User: The surface this nanobody covers on a DUF5329 domain-containing protein from Variovorax spans a helical face, neighbouring strands and loops.

The target sequence is: MASFRFLRAALLTLLLGASAVLAQATPSDAEDKLIDTLIQRVSKMSAMVFLRNGNEYNAADAAKHMQAKYDYFKKELATAEDFIERCASRSEMTGQAYKVKLNNGAVRDANEFLNSELRALRQQGKKSSG

The starting nanobody is: QVQLQESGGGLVQAGGSLRLSCAASGNLSLFHVVGWYRQAPGKERELVASIFKDGTTNYADSVKGRFTISRDNAKNTVYLQMNSLKPEDTAVYYCAAELFDFGGRKELGPGDYEYWGQGTQVTVSS

Structure prediction before any mutation:
């Protein structure tokens, strides 16, 4: 007693995922506040040097640059991670990663450094709920 | 995504005129500087003209008096009006833009610009 009915379900599962290529939303108030806090933290890192396209920037100028990019890209960003990736990670011209030089002389990717700072900020928010 | 899109290139007789447009996907008024660069085959990319947020303009000596850069923030577009064209103006013309103010420094090179268009060909025949 084999039924023709078992073939119908397999055909209906072939719905392609919708075009999930959506314009990114403007960040929520909470994410906007995190981005502002991150930029402010950078502005206070007076011992650090930011390296971009062969040029060195003090922390205050780096923060101004981050703010200018945030203002420009804000409608395309949803999260603070999006902000770091789009605005603070790599040269659009060369594809090379932006770098930070710490006060001990160590050089790190700006992306890695800023995500580490962001993770610390997110952890502070979680502890406040206890 | 940031996109700069040039248009208005083409073939023109010497002595003729072209107007290049650079449209941005985002708010162009936030850029500290927008510039036009050009590159002829086998040559390095060179500045043609730039316009700063404060309205200051710079021109290469080879185009002064013939080319005019202007910014229309309402249309989110920068223009390069090219008059009295010469065969030497033949090149791919690129729009470039940068958000950072460089502490007021206006002597900029190509490496100072983060965002670049794909270019538009201008060919001036004799």
């Amino acid at each position: 007693m084999a039924s023709f009915r078992f073939l119908r379900a397999a055909l209906l599962t072939l719905l392609l995922g919708a075009s999930a290529v959506l314009a990114q939303a403007t960040p929520s108030d909470a994410e906007d506040k995190l981005i502002d806090t991150l930029i402010q933290r950078v502005s206070k890192m007076s011992a650090m040097v930011f390296l971009r396209n062969g040029n060195e920037y003090n922390a205050a100028d780096a923060a101004k640059h981050m703010q200018a990019k945030y203002d420009y890209f804000k409608k395309e960003l949803a999260t603070a991670e999006d902000f770091i990736e789009r605005c603070a990670s790599r040269s659009e011209m060369t594809g090379q990663a932006y770098k930070v030089k710490l006060n001990n002389g160590a050089v790190r990717d700006a992306n890695e450094f800023l995500n580490s700072e962001l993770r610390a900020l997110r952890q502070q928010g979680k502890k406040s709920s206890g | 995504q940031v996109q700069l899109q040039e248009s208005g290139g083409g073939l023109v007789q010497a002595g003729g005129s072209l107007r290049l447009s650079c449209a941005a996907s985002g708010n162009l008024s936030l850029f500290h500087v927008v510039g036009w660069y050009r590159q002829a085959p086998g040559k390095e990319r060179e500045l043609v003209a730039s316009i700063f947020k404060d309205g200051t303009t710079n021109y290469a000596d080879s185009v002064k008096g013939r080319f005019t850069i202007s910014r229309d923030n309402a249309k989110n577009t920068v223009y390069l009006q090219m008059n009295s064209l010469k065969p030497e103006d033949t090149a791919v013309y690129y729009c470039a833009a940068e958000l950072f103010d460089f502490g007021g420094r206006k002597e900029l090179g190509p490496g100072d610009y983060e965002y670049w268009g794909q270019g538009t060909q201008v060919t001036v025949s004799s």

How do they meet?

Expert: The structures and effects here are all model-based predictions, untested by experiment. Numbering runs sequentially along each chain, without an antibody scheme. Binder V2, L30, F31 and L99 gather around Y72 on the target helix, while binder E98 and E114 form salt bridges with target R52 on a strand.

User: Does D112->E weaken the predicted interaction?

Expert: No, it is predicted to be essentially unaffected. In CDR3, binder D112 hydrogen-bonds to target N55. The longer glutamate keeps the charge but only grazes target R52, N55 and Y57, while binder E114 gains a backbone hydrogen bond with target M93. The starting design remains the current lead.

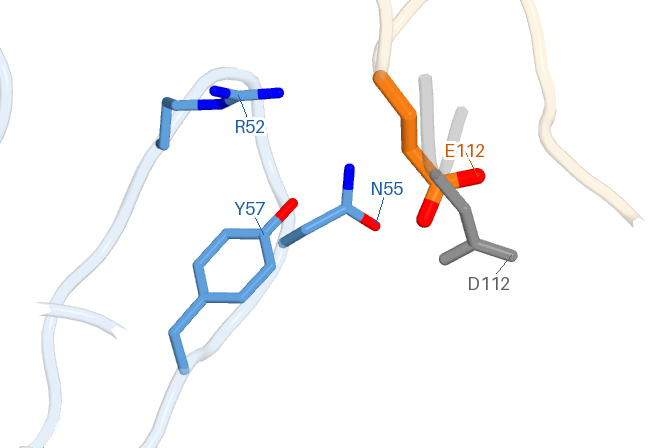
D112->E beside target R52, N55 and Y57, with the old side chain gray, the new one orange and target residues blue. Dashes in these pictures mark polar contacts in a single prediction; the discussion ignores those that don't recur across predictions.

User: True or false: with L99->F, the nanobody is expected to bind less well than the current lead.

Expert: False; it is predicted to bind better. Both side chains at this CDR3 position rest against target A68, K69 and Y72, so the larger aromatic ring may fill that helical patch more fully. Elsewhere, binder Y115 gains a hydrogen bond to target K69, binder D112 loses its bond to target N55, and binder D101 comes near the like-charged target D61. F99 is carried forward.

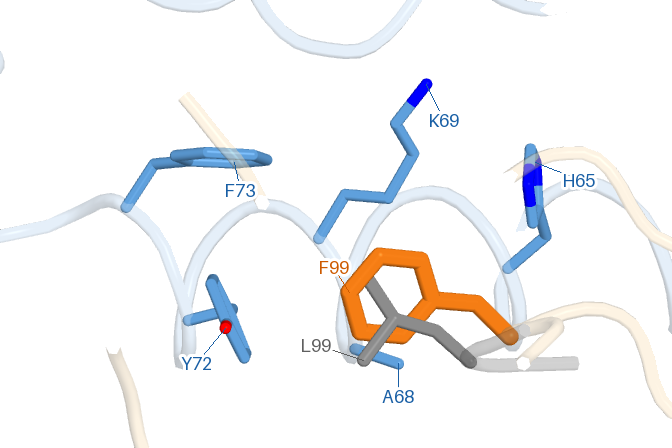
L99->F with target H65, A68, K69, Y72 and F73.

User: What is the net effect of G103->N?

Expert: No net effect on binding is predicted. Binder G103, in CDR3, hardly meets target D61, whereas asparagine hydrogen-bonds to target D61 and K64. Those bonds may only repay the cost of displacing water. The change is not kept.

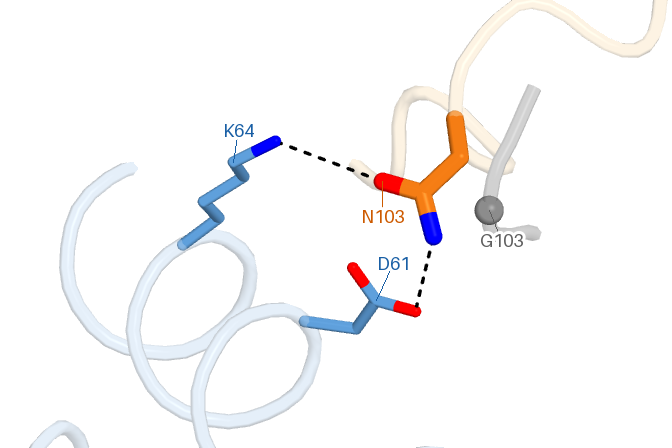
G103->N with target D61 and K64.

User: Does D112->W tend to improve or spoil binding?

Expert: It tends to spoil predicted binding. In the current lead, binder D112 only brushes target R52 and N55. With tryptophan, the complex cannot be placed reliably, so its contacts are unknown. Since glutamate is tolerated, the bulk or the lost charge may be responsible. D112 stays.

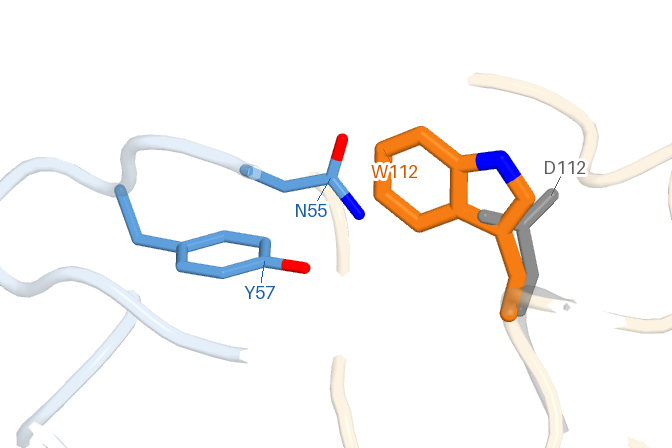
D112->W with target N55 and Y57.

User: Assuming the P110->V variant were built, would it beat the current lead?

Expert: Probably not; they are predicted to be even. Binder P110, in CDR3, skims target M93, and valine makes no lasting contact. The position appears to contribute little directly, and proline stays.

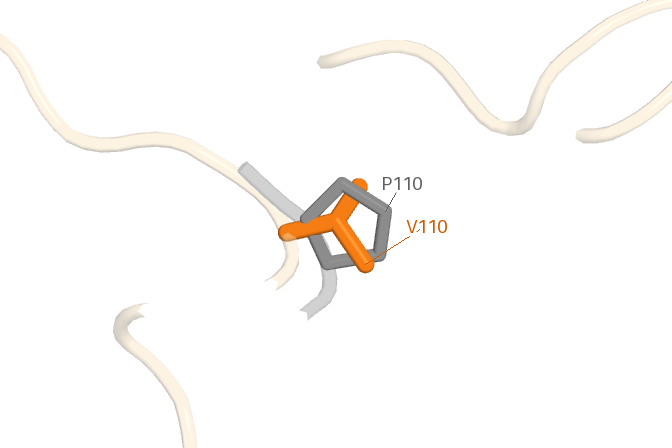
P110->V, with no target residue close enough to be drawn.

User: Does E114->V weaken the interaction?

Expert: Yes, it greatly weakens the predicted interaction. Binder E114, in CDR3, pairs with target R52, lies against S91 and E92, and hydrogen-bonds to Y98 and the E92 backbone. The valine variant has no dependable modelled arrangement. A short nonpolar side chain presumably cannot sustain that polar network, and the change is dropped.

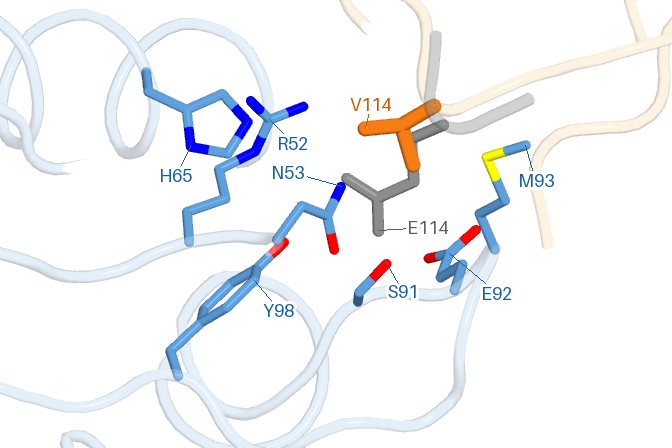
E114->V with target R52, S91, E92, Y98 and their neighbours.

User: True or false: with E98->Q, predicted binding falls below that of the current lead.

Expert: True, it is predicted to bind less well. Binder E98, in CDR3, forms a salt bridge with target R52. Glutamine has a similar shape but no charge, which suggests the charge helps in this setting. The variant's placement is uncertain, so that remains an inference. The current lead stands.

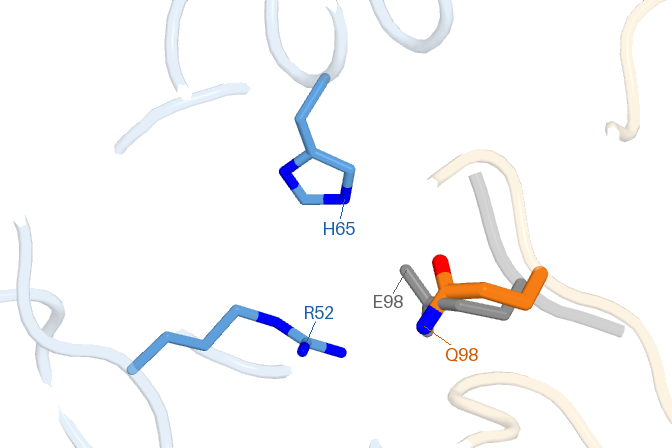
E98->Q with target R52 and H65.

User: What is the net effect when the current lead takes Y113->R?

Expert: A large net loss in predicted binding. Binder Y113, in CDR3, has only glancing contact with target M93, and the arginine variant gives no trustworthy pose. The contacts do not explain so large a loss, though tyrosine might support the loop's shape. Y113 is retained.

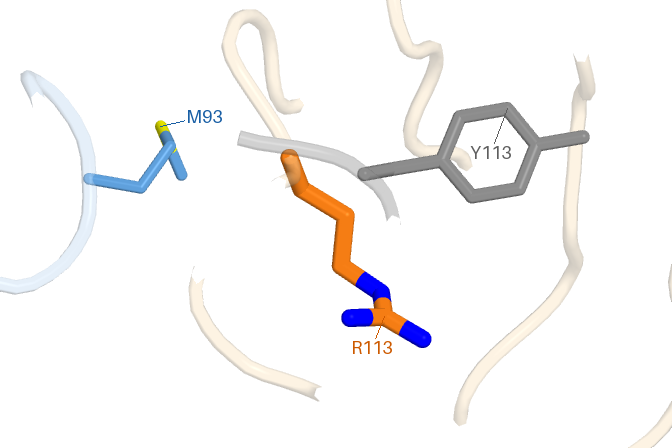
Y113->R with target M93.

User: Is L30->I likely to improve or spoil binding?

Expert: It is predicted to spoil it. Binder L30, in CDR1, sits against target D71 and Y72, while isoleucine keeps only Y72. Binder E98 gains a hydrogen bond to target H65, and binder E114 a backbone bond with target M93, without making up the difference. Leucine's shape may suit this helix better, and it stays.

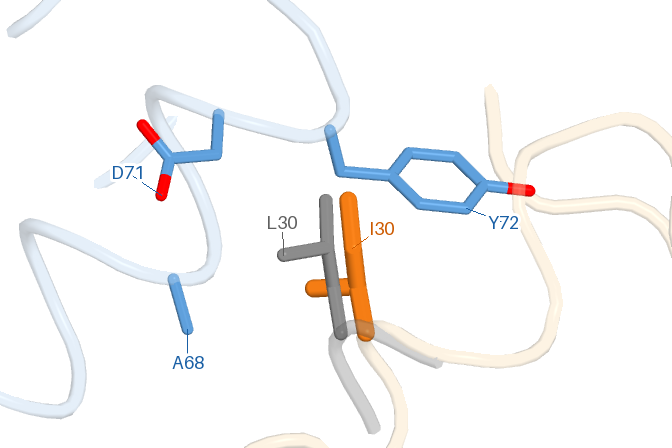
L30->I with target A68, D71 and Y72.

User: If a variant combining G103->K, E114->D and Y115->K were built, would it beat the current lead?

Expert: Probably not; it is predicted to fall short. Before these CDR3 changes, binder G103 grazes target D61, binder E114 holds its network around target R52, and binder Y115 bonds to target K69 and leans on E92. Afterwards the pose is too uncertain to read, and this step cannot assign the loss to any one change. The combination is dropped.

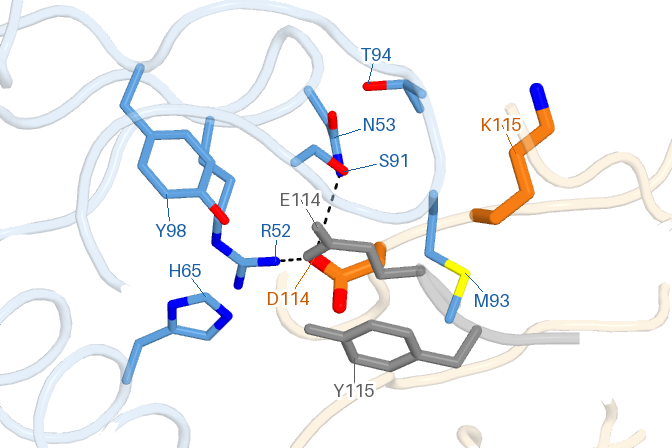
E114->D and Y115->K with target residues including R52, N53, S91 and M93.

User: Do G26->S, E98->Y and F102->I together weaken the interaction?

Expert: Yes, the computed interaction is far weaker. In the current lead, the backbone of binder G26 in CDR1 bonds to target Y72. In CDR3, binder E98 pairs with target R52 and binder F102 rests on target Y57. No reliable arrangement emerges for the variant, so any of the changes could contribute. None is kept.

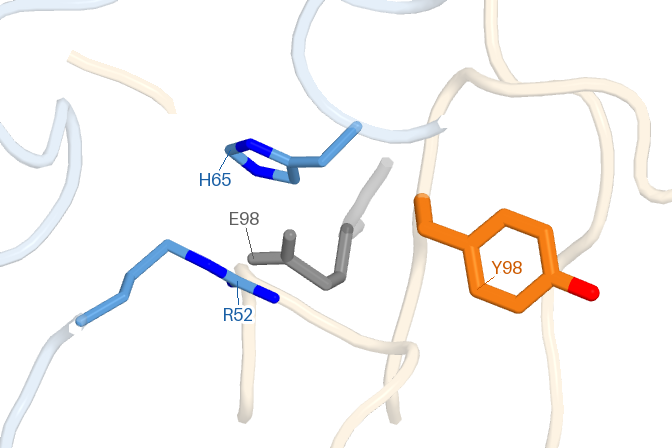
E98->Y with target R52 and H65.

User: True or false: with E114->D alone, the nanobody is expected to bind less well than the current lead.

Expert: False; predicted binding improves. Aspartate keeps the salt bridge with target R52 and the packing against S91. It trades hydrogen bonds to target Y98 and the E92 backbone for ones to N53 and S91, and lies against M93 instead of E92. The shorter acid seems to fit these loops better, and D114 joins the current lead. The earlier combined loss therefore probably involves G103->K, Y115->K or an interplay among the changes.

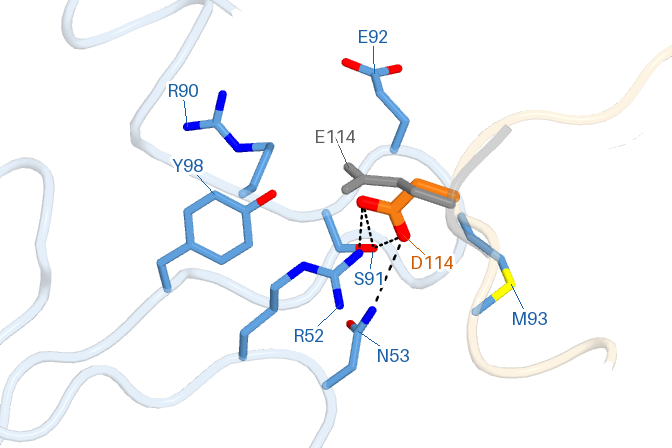
E114->D with target R52, N53, S91, E92, M93 and Y98 among the residues drawn.

User: What is the net effect of E98->G, F100->V and G111->N together?

Expert: A large net gain in predicted binding. Within CDR3, binder G98 gives up the salt bridge with target R52 and has no steady contact. Binder F100 lies against target Y57, D61 and H65, whereas valine just brushes R52 and H65. Binder G111 only skims target M93, while asparagine makes backbone-mediated hydrogen bonds with target N53.

Elsewhere, binder F99 reaches target F73, binder F102 reaches target D61, and the binder N27 backbone bonds to target Y72. Binder S25 and G26 lose their bonds to that tyrosine, and binder Q1 loses its bond to target E76. Smaller side chains may let CDR3 settle differently, which could explain why losing the E98 charge is tolerated here but not with glutamine. No change can be credited alone, and all three are carried forward.

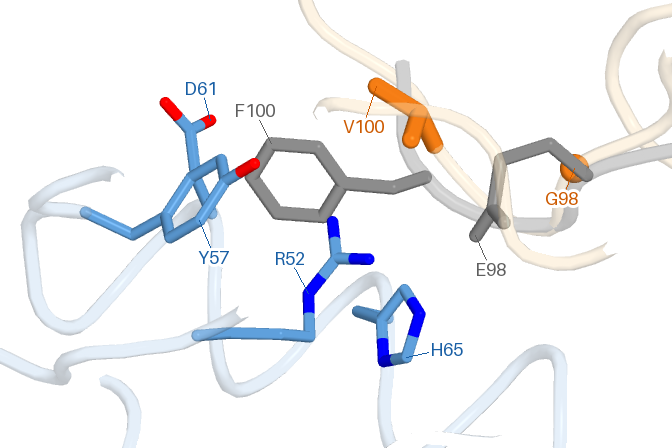
F100->V and E98->G with target R52, Y57, D61 and H65.

User: Does combining G26->M, N27->L and Y115->N tend to improve or spoil binding?

Expert: It spoils predicted binding severely. In CDR1, binder M26 gains packing and a backbone bond with target Y72, which glycine only grazes, while L27 loses the backbone bond N27 makes there. Binder Y115 bonds to and rests against target E92, but asparagine scarcely reaches it. Binder F99 also loses target F73, and binder Y113 its backbone bond to target N53. The causes cannot be separated, and the current lead stands.

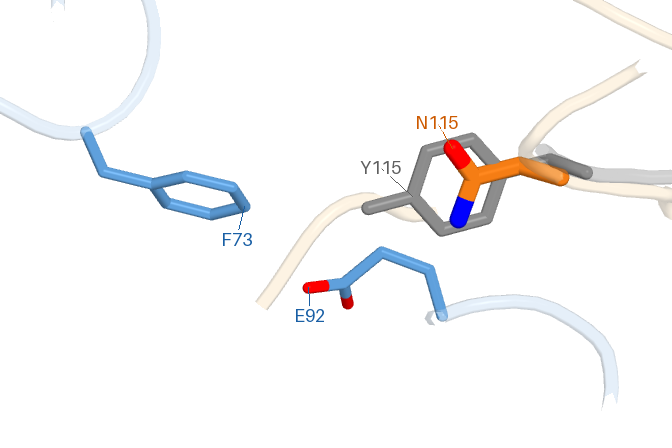
Y115->N with target F73 and E92.

User: Assuming the L30->A variant were built, would it beat the current lead?

Expert: Probably not; it is expected to fall short. Alanine still touches target Y72 but offers less nonpolar surface than leucine, which may loosen the fit. The backbone bond to that tyrosine moves from binder N27 to G26, binder F99 loses target F73, and binder Y113 loses its bond to target N53. L30 stays.

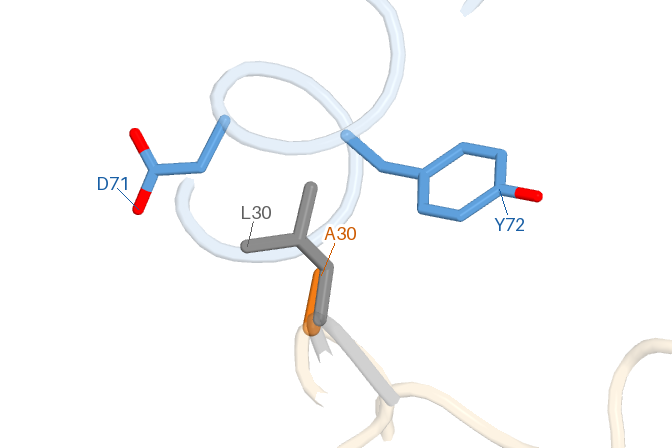
L30->A with target D71 and Y72.

User: Which design comes out best overall?

Expert: The one carrying E98->G, L99->F, F100->V, G111->N and E114->D. It is predicted to bind far better than the start, with a confidently modelled interface.

Its sequence is: QVQLQESGGGLVQAGGSLRLSCAASGNLSLFHVVGWYRQAPGKERELVASIFKDGTTNYADSVKGRFTISRDNAKNTVYLQMNSLKPEDTAVYYCAAGFVDFGGRKELGPNDYDYWGQGTQVTVSS

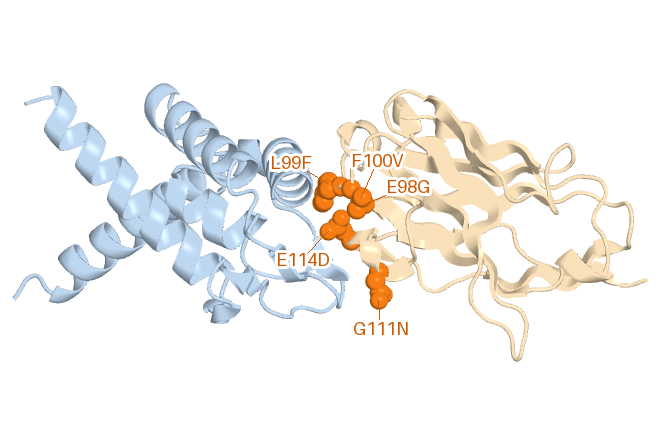
The whole final complex, with the target pale blue, the binder pale orange and side chains that differ from the start as orange spheres.

User: What does this target want from a binder?

Expert: The predictions favor nonpolar cover around target Y72, with phenylalanine at binder position 99 and leucine at 30, alongside V2 and F31. They also favor an acid at binder 114 facing target R52, preferably aspartate. Binder G98, V100 and N111 are favored as a set, with CDR3 hydrogen-bonding to target N53.

They argue against valine at binder 114, arginine at 113, tryptophan at 112, and isoleucine or alanine at 30, and against glutamine in place of E98. Keeping binder Y115 against target E92 and binder F102 against target Y57 looks prudent, although that evidence comes only from combined changes.